Interviewer: What surface does this 73-residue minibinder cover on its target, a YCII-related domain-containing protein from Saccharomycetales?

The target sequence, possibly a single domain, is: MLLSRALKPLSFYRSIATKMAKIEWAVTIFDKPGADRTAVRPRHVAAIPDAVNAGVFTAAGAIYKDVEKTQFAGSTFHMMAESKEEIAEILKKDIYYEEGIWDIDSIVAYPAGIAVRIAKPMAGVKI

The starting binder is: SEEEKVIEKIKGKSEKEASKIAMKYAKKMSPKQLRELAKKGRKELKDTENLNILLAIIQMALENRGEPPITNQ

Predicted starting complex, target first:
């Protein structure tokens, strides 16, 4: 007799895996009005390689108010997380949050499907 | 050398102090000096945190000038 009876439906296993899996998110967070990240920025940037090497960030960078890149607007990331709540907790550990640079209520986060990725090297990144 | 003097100034400093010192001197350095500073920093700084801060500041200074990134040497 063939084993024609499944133990659980396939949708059950997919649902469990989906709820438990980290996925990649596109994330943007804005600086508070009047914030000046200049003095803090070296400490923020110095921590990026470790976050990338741990698989937490898959992209990281600054965003600007202008095409000439003279005025900071905030930060952008791709991040591995299970939820937007986890994203907020990760960002709250950043020096930019601790020093009052980021507006935590400004987070925009969506699951992202990355069709192409072109590496940009950074000292200290081991991948 | 100028690069060696900067490294001696940041040895043993807190991350905040090392960042302030390195930012001050990196503004005045040419791309060639910045690359030499990174090379000597890797050889002479044992403190991983202050080295990472120095390398981040050098990378930002080179990037702002349209220069290629420093290597992972």
């Amino acid at each position: 007799m063939l084993l024609s009876r499944a133990l659980k439906p396939l949708s059950f296993y997919r649902s469990i895996a989906t709820k438990m899996a980290k996925i990649e998110w596109a994330v943007t967070i804005f600086d508070k009005p009047g914030a000046d990240r200049t003095a803090v920025r070296p400490r923020h940037v110095a921590a990026i390689p470790d976050a990338v090497n741990a698989g937490v960030f898959t992209a990281a960078g600054a965003i600007y108010k202008d095409v000439e890149k003279t005025q900071f607007a905030g930060s952008t990331f791709h991040m591995m997380a299970e939820s937007k709540e986890e994203i907020a907790e990760i960002l709250k550990k950043d020096i930019y949050y601790e020093e009052g640079i980021w507006d935590i209520d400004s987070i925009v986060a969506y699951p992202a499907g990355i069709a192409v990725r072109i590496a940009k090297p950074m000292a200290g990144v081991k991948i | 050398s100028e690069e060696e003097k900067v490294i001696e100034k940041i040895k043993g400093k807190s991350e905040k102090e090392a960042s302030k010192i390195a930012m001050k001197y990196a503004k005045k350095m040419s791309p060639k000096q910045l690359r030499e500073l990174a090379k000597k920093g890797r050889k002479e700084l044992k403190d991983t945190e202050n080295l990472n801060i120095l390398l981040a500041i050098i990378q930002m200074a080179l990037e702002n000038r349209g220069e290629p990134p420093i290597t992972n040497q």

Designer: It covers a target helix bearing Arg41, Pro42, Val45 and Ala46, and a second stretch from Lys120 to Val125. The binder's second and fourth helices meet that helix, while its tail lies along the loop around target Ala123. All structures and binding changes here are computed predictions rather than observations.

Interviewer: Each trial edits the best binder so far, the template. What do K16L, E63H and N72H do together?

Designer: The variant ranks worse. In the template, Lys16 grazes target Arg43, Glu63 forms a salt bridge with target Lys120, and Asn72 hydrogen-bonds to the target backbone at Gly124 and Val125. The variant cannot be placed reliably, and no single edit can be blamed.

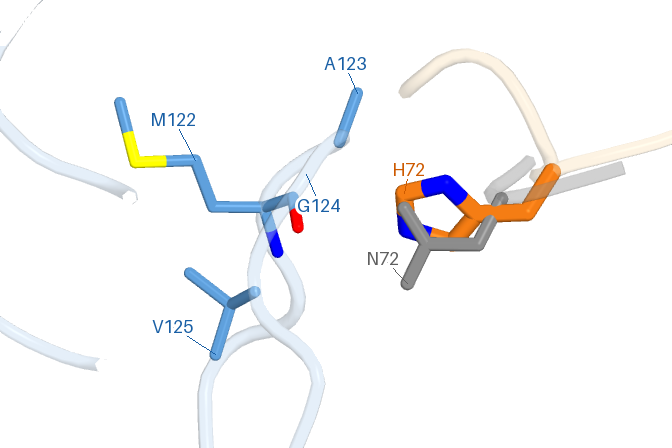
N72H overlaid on the earlier pose near target Ala123 to Val125, with the old side chain gray, the new one orange and target residues blue. The close-ups each come from a single predicted structure, whose polar contacts are dashed; the description keeps to bonds found in a majority of the models.

Interviewer: What about A56M?

Designer: It is expected to reduce affinity. Binder Ala56, on the fourth helix, rests against target Val45 and Ala46. The variant's placement is uncertain, but methionine may be too bulky for a spot where a methyl group fits.

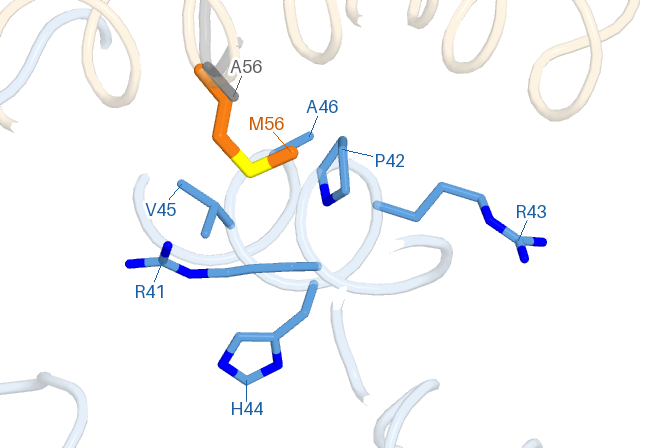
A56M overlaid on the earlier pose beside target Arg41 to Ala46.

Interviewer: And E63D?

Designer: The ranking hardly moves. The shorter aspartate only brushes target Lys120, while binder Pro69 gains contact with target Pro121. Either the lost salt bridge matters little or the new packing compensates. The template keeps glutamate.

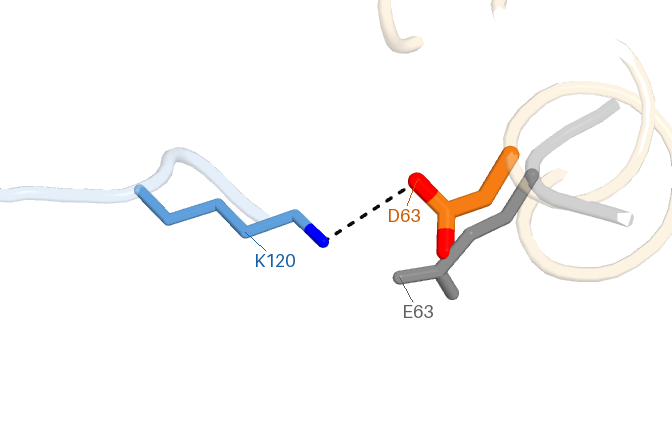
E63D beside target Lys120.

Interviewer: How does A56P fare?

Designer: The predicted effect is negative, with no dependable binding arrangement. Proline lacks the backbone hydrogen a helix needs, so it may distort the stretch where alanine meets target Val45 and Ala46.

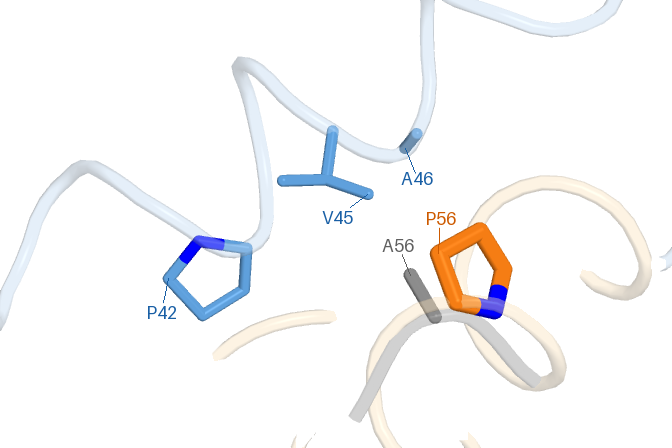
A56P with target Pro42, Val45 and Ala46.

Interviewer: What happens with S19V, M23Y and I70Q?

Designer: That combination ranks worse. In the template, Ser19 skims target Ala39 and Pro42, Met23 leans on that proline, and Ile70 contacts target Ala123. Making two hydrophobic contact residues more polar could hurt, but the new geometry is unresolved and the edits cannot be separated.

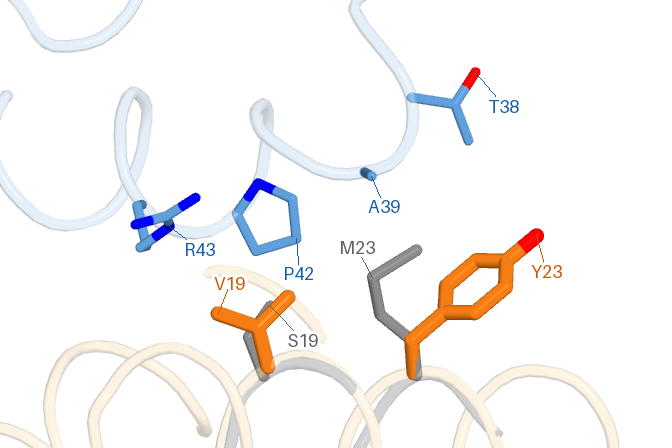
M23Y and S19V overlaid on the earlier pose near target Thr38, Ala39, Pro42 and Arg43.

Interviewer: And M60V?

Designer: Affinity is expected to fall. Binder Met60 lies against target Arg41 and Pro42. Valine is shorter and less suited to helices, so it may fail to cover them, though there is no trustworthy pose to check.

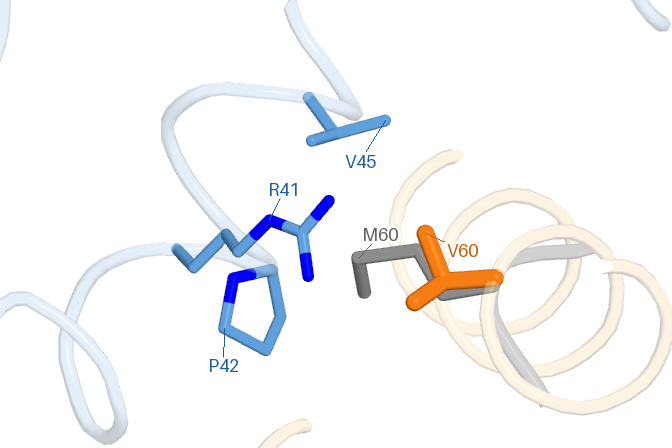
M60V overlaid on the earlier pose near target Arg41, Pro42 and Val45.

Interviewer: What of M23V, N52H and E63T?

Designer: Their predicted effect is negative, so the starting design remains the template. Its Met23, Asn52 and Glu63 meet target Pro42, Ala46 and Lys120, respectively. With the variant's position unclear, the contacts cannot say which edit matters.

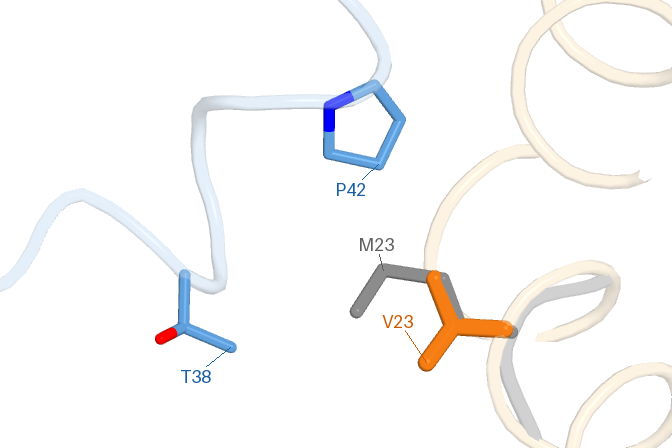
M23V overlaid on the earlier pose near target Thr38 and Pro42.

Interviewer: How about N52R, Q59N and N72E?

Designer: This ranks better, and all three enter the template. Binder Arg52 keeps asparagine's contact with target Ala46 and adds a salt bridge to Asp50. Binder position 59 has no steady contact either way, while Glu72 loses the hydrogen bonds to the target loop. The bridge plausibly helps, though this trial does not isolate it.

Elsewhere, binder Thr71 meets target Pro121, and binder Glu49 comes near Asp50. Binder Ala56 and Ile70 lose their packing against target Ala46 and Ala123, respectively.

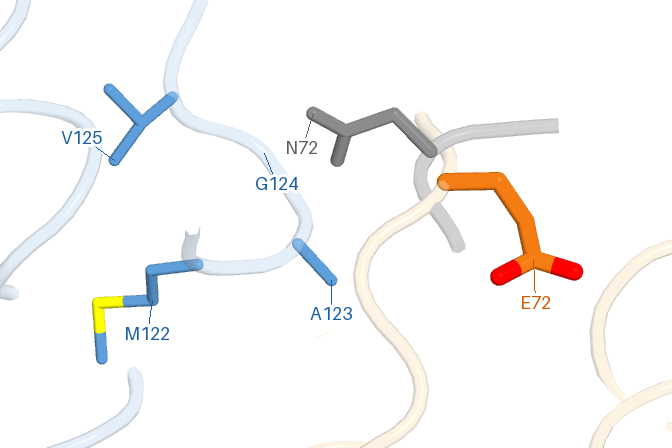
N72E beside target Met122 to Val125.

Interviewer: What does E49K do?

Designer: It is expected to enhance affinity greatly, and it is kept. Binder Glu49 puts a negative charge near the negative target Asp50. Lysine makes no lasting contact in this model, so the gain probably comes from relieving repulsion.

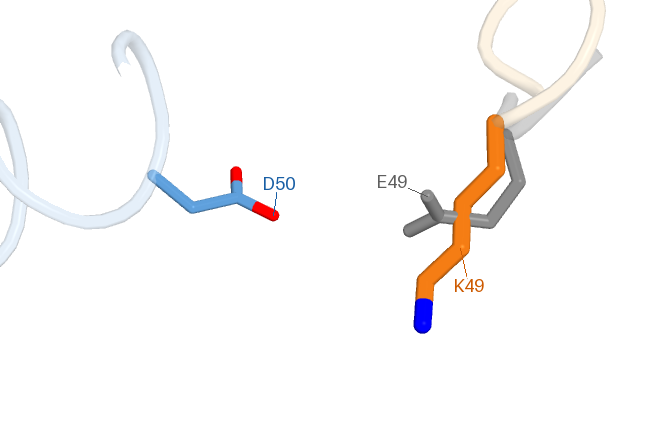
E49K near target Asp50.

Interviewer: And L55Y?

Designer: The predicted effect is neutral, so leucine stays. Tyrosine turns a glancing contact with target Ala123 into packing, and binder Ala56 reaches target Pro42. More contact does not necessarily improve a design.

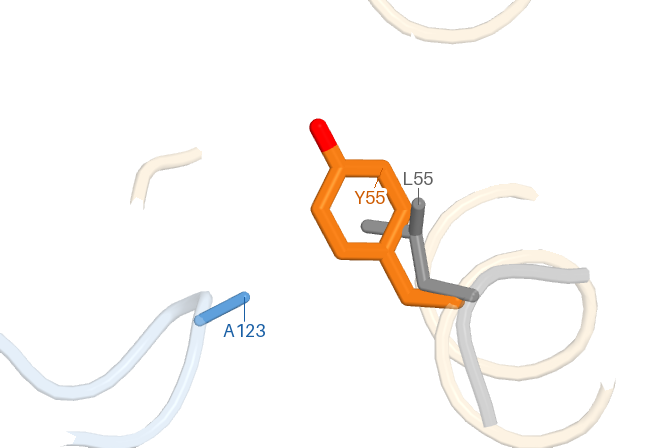
L55Y beside target Ala123.

Interviewer: How does I57V compare?

Designer: It ranks better and is carried forward. Both side chains sit against target Pro42, but with valine, binder Ala56 also meets that proline and binder Glu63 forms a salt bridge with target Arg41. Trimming one carbon may let the helices settle together more snugly.

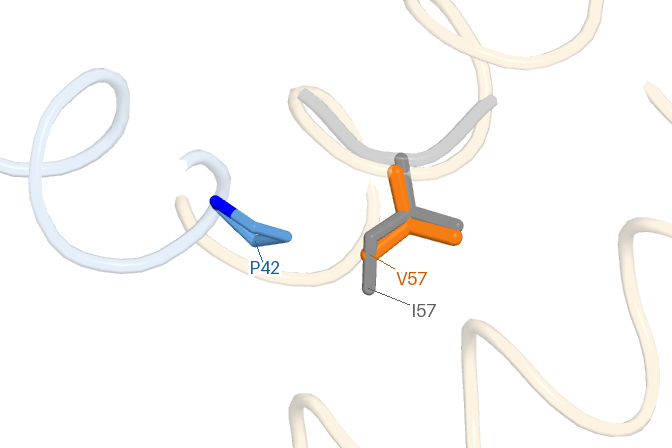
I57V beside target Pro42.

Interviewer: What about K20E, S30P and L51Y?

Designer: The predicted effect is positive, and all three join the template. Binder positions 20 and 51 are helical and 30 is in a loop, and none steadily touches the target before or after. Binder Ile53 gains packing against target Arg43, suggesting an indirect adjustment, but the contacts give no clear cause.

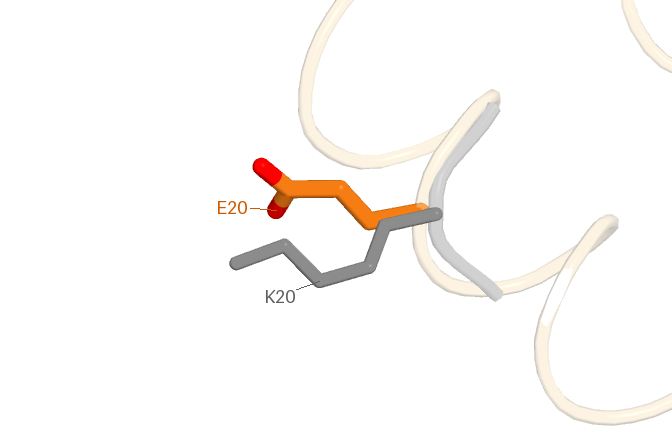
K20E, with no target residue close enough to draw.

Interviewer: And R52M?

Designer: That is expected to reduce affinity. Methionine still covers target Ala46 but cannot pair with Asp50, which suggests that arginine's charge matters. Binder Lys49, which by now rests on Ala46, loses that contact, and binder Ile53 parts from target Arg43.

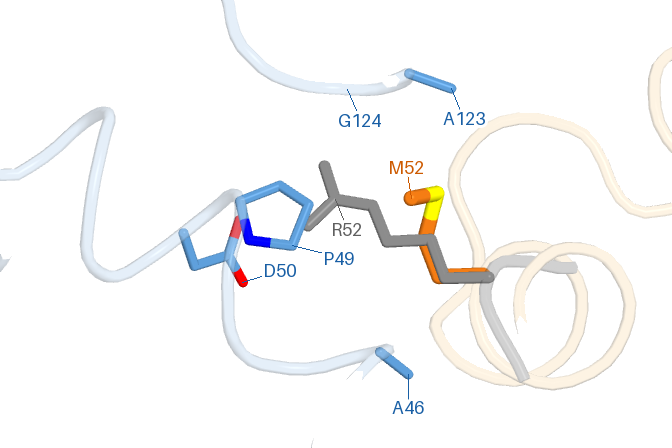
R52M with target Ala46, Pro49 and Asp50.

Interviewer: What comes of K49R?

Designer: It ranks about the same, so lysine remains. Arginine keeps the packing against target Ala46, hydrogen-bonds to its backbone, touches Ala47 and forms a salt bridge with Asp50. Since these additions bring no clear gain, avoiding a negative charge seems the main requirement here.

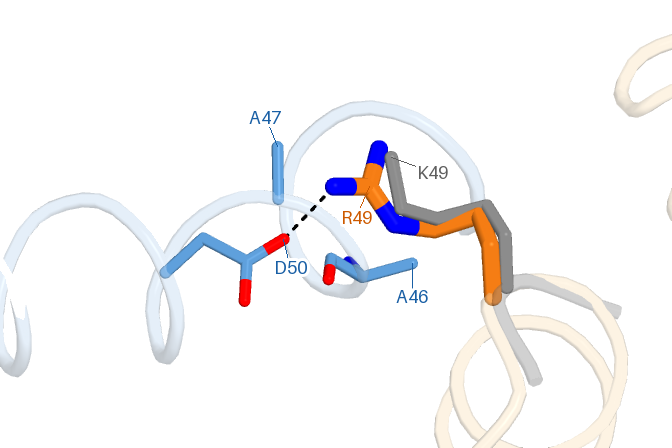
K49R with target Ala46, Ala47 and Asp50.

Interviewer: How do E15F, R52A and E72Y fare?

Designer: They rank far worse. Binder Ala52 touches target Ala46 but has no bridge to Asp50. Binder position 15 still contacts target Arg43, and 72 still only grazes the target loop. Binder Lys49 also leaves Ala46, and binder Thr71 loses its backbone hydrogen bond with target Ala123. Removing arginine probably contributes, but cannot be assigned the whole drop.

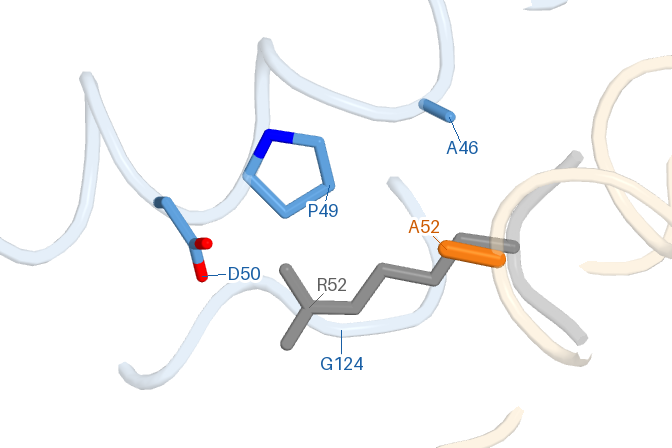
R52A with target Ala46, Pro49 and Asp50.

Interviewer: And N59Q, M60W and N64E?

Designer: Together they are expected to reduce affinity. Tryptophan retains methionine's contacts with target Arg41 and Pro42 and adds Val45, while binder positions 59 and 64 remain without steady partners. However, binder Thr71 and Gln73 lose hydrogen bonds to the backbone of target Ala123 and Gly124. The large ring might shift the binder and loosen its tail, although the other edits could be responsible.

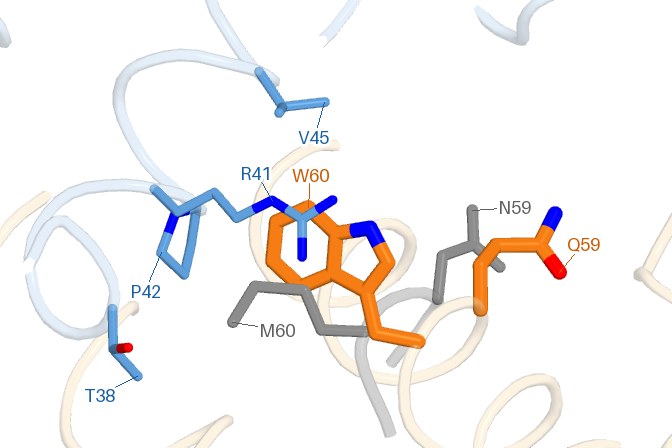
M60W and N59Q with target Thr38, Arg41, Pro42 and Val45.

Interviewer: What does R52N do?

Designer: Its predicted effect is negative. Restoring the original asparagine preserves contact with target Ala46 but removes the salt bridge to Asp50. As with methionine and alanine, packing alone appears not to replace a long, positively charged side chain.

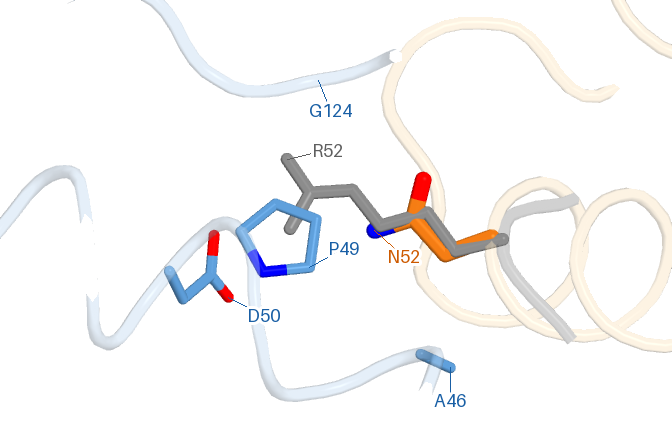
R52N with target Ala46, Pro49 and Asp50.

Interviewer: Which design is best overall?

Designer: The template carrying K20E, S30P, E49K, L51Y, N52R, I57V, Q59N and N72E. It ranks far better than the start, and its interface is predicted with confidence.

Its sequence is: SEEEKVIEKIKGKSEKEASEIAMKYAKKMPPKQLRELAKKGRKELKDTKNYRILLAVINMALENRGEPPITEQ

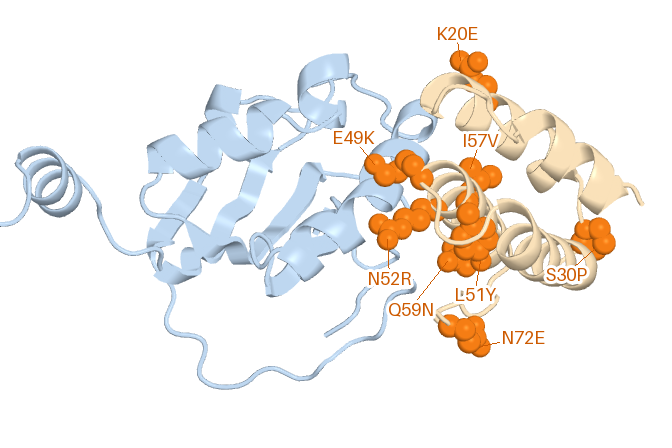
The final complex, with the target pale blue, the binder pale orange and side chains that differ from the start as orange spheres.

Interviewer: What does this target want from a binder?

Designer: The predictions favor positive charge facing target Asp50: arginine at binder position 52, and lysine or arginine at 49. Around target Pro42, they favor a close hydrophobic fit, with small Ala56, compact Val57, and flexible Met23 and Met60, while binder Ile53 covers target Arg43 and Ala46.

In the best model, binder Glu15 and Lys16 also lie against Arg43, and binder Glu63 pairs with target Arg41, though the value of each contact is uncertain. The binder's Thr71 and Gln73 hold the target loop through hydrogen bonds to its backbone.

The predictions argue against an acid at binder position 49, a neutral residue at 52, bulk or proline at 56, valine at 60 and, more tentatively, edits that loosen the tail from the target loop.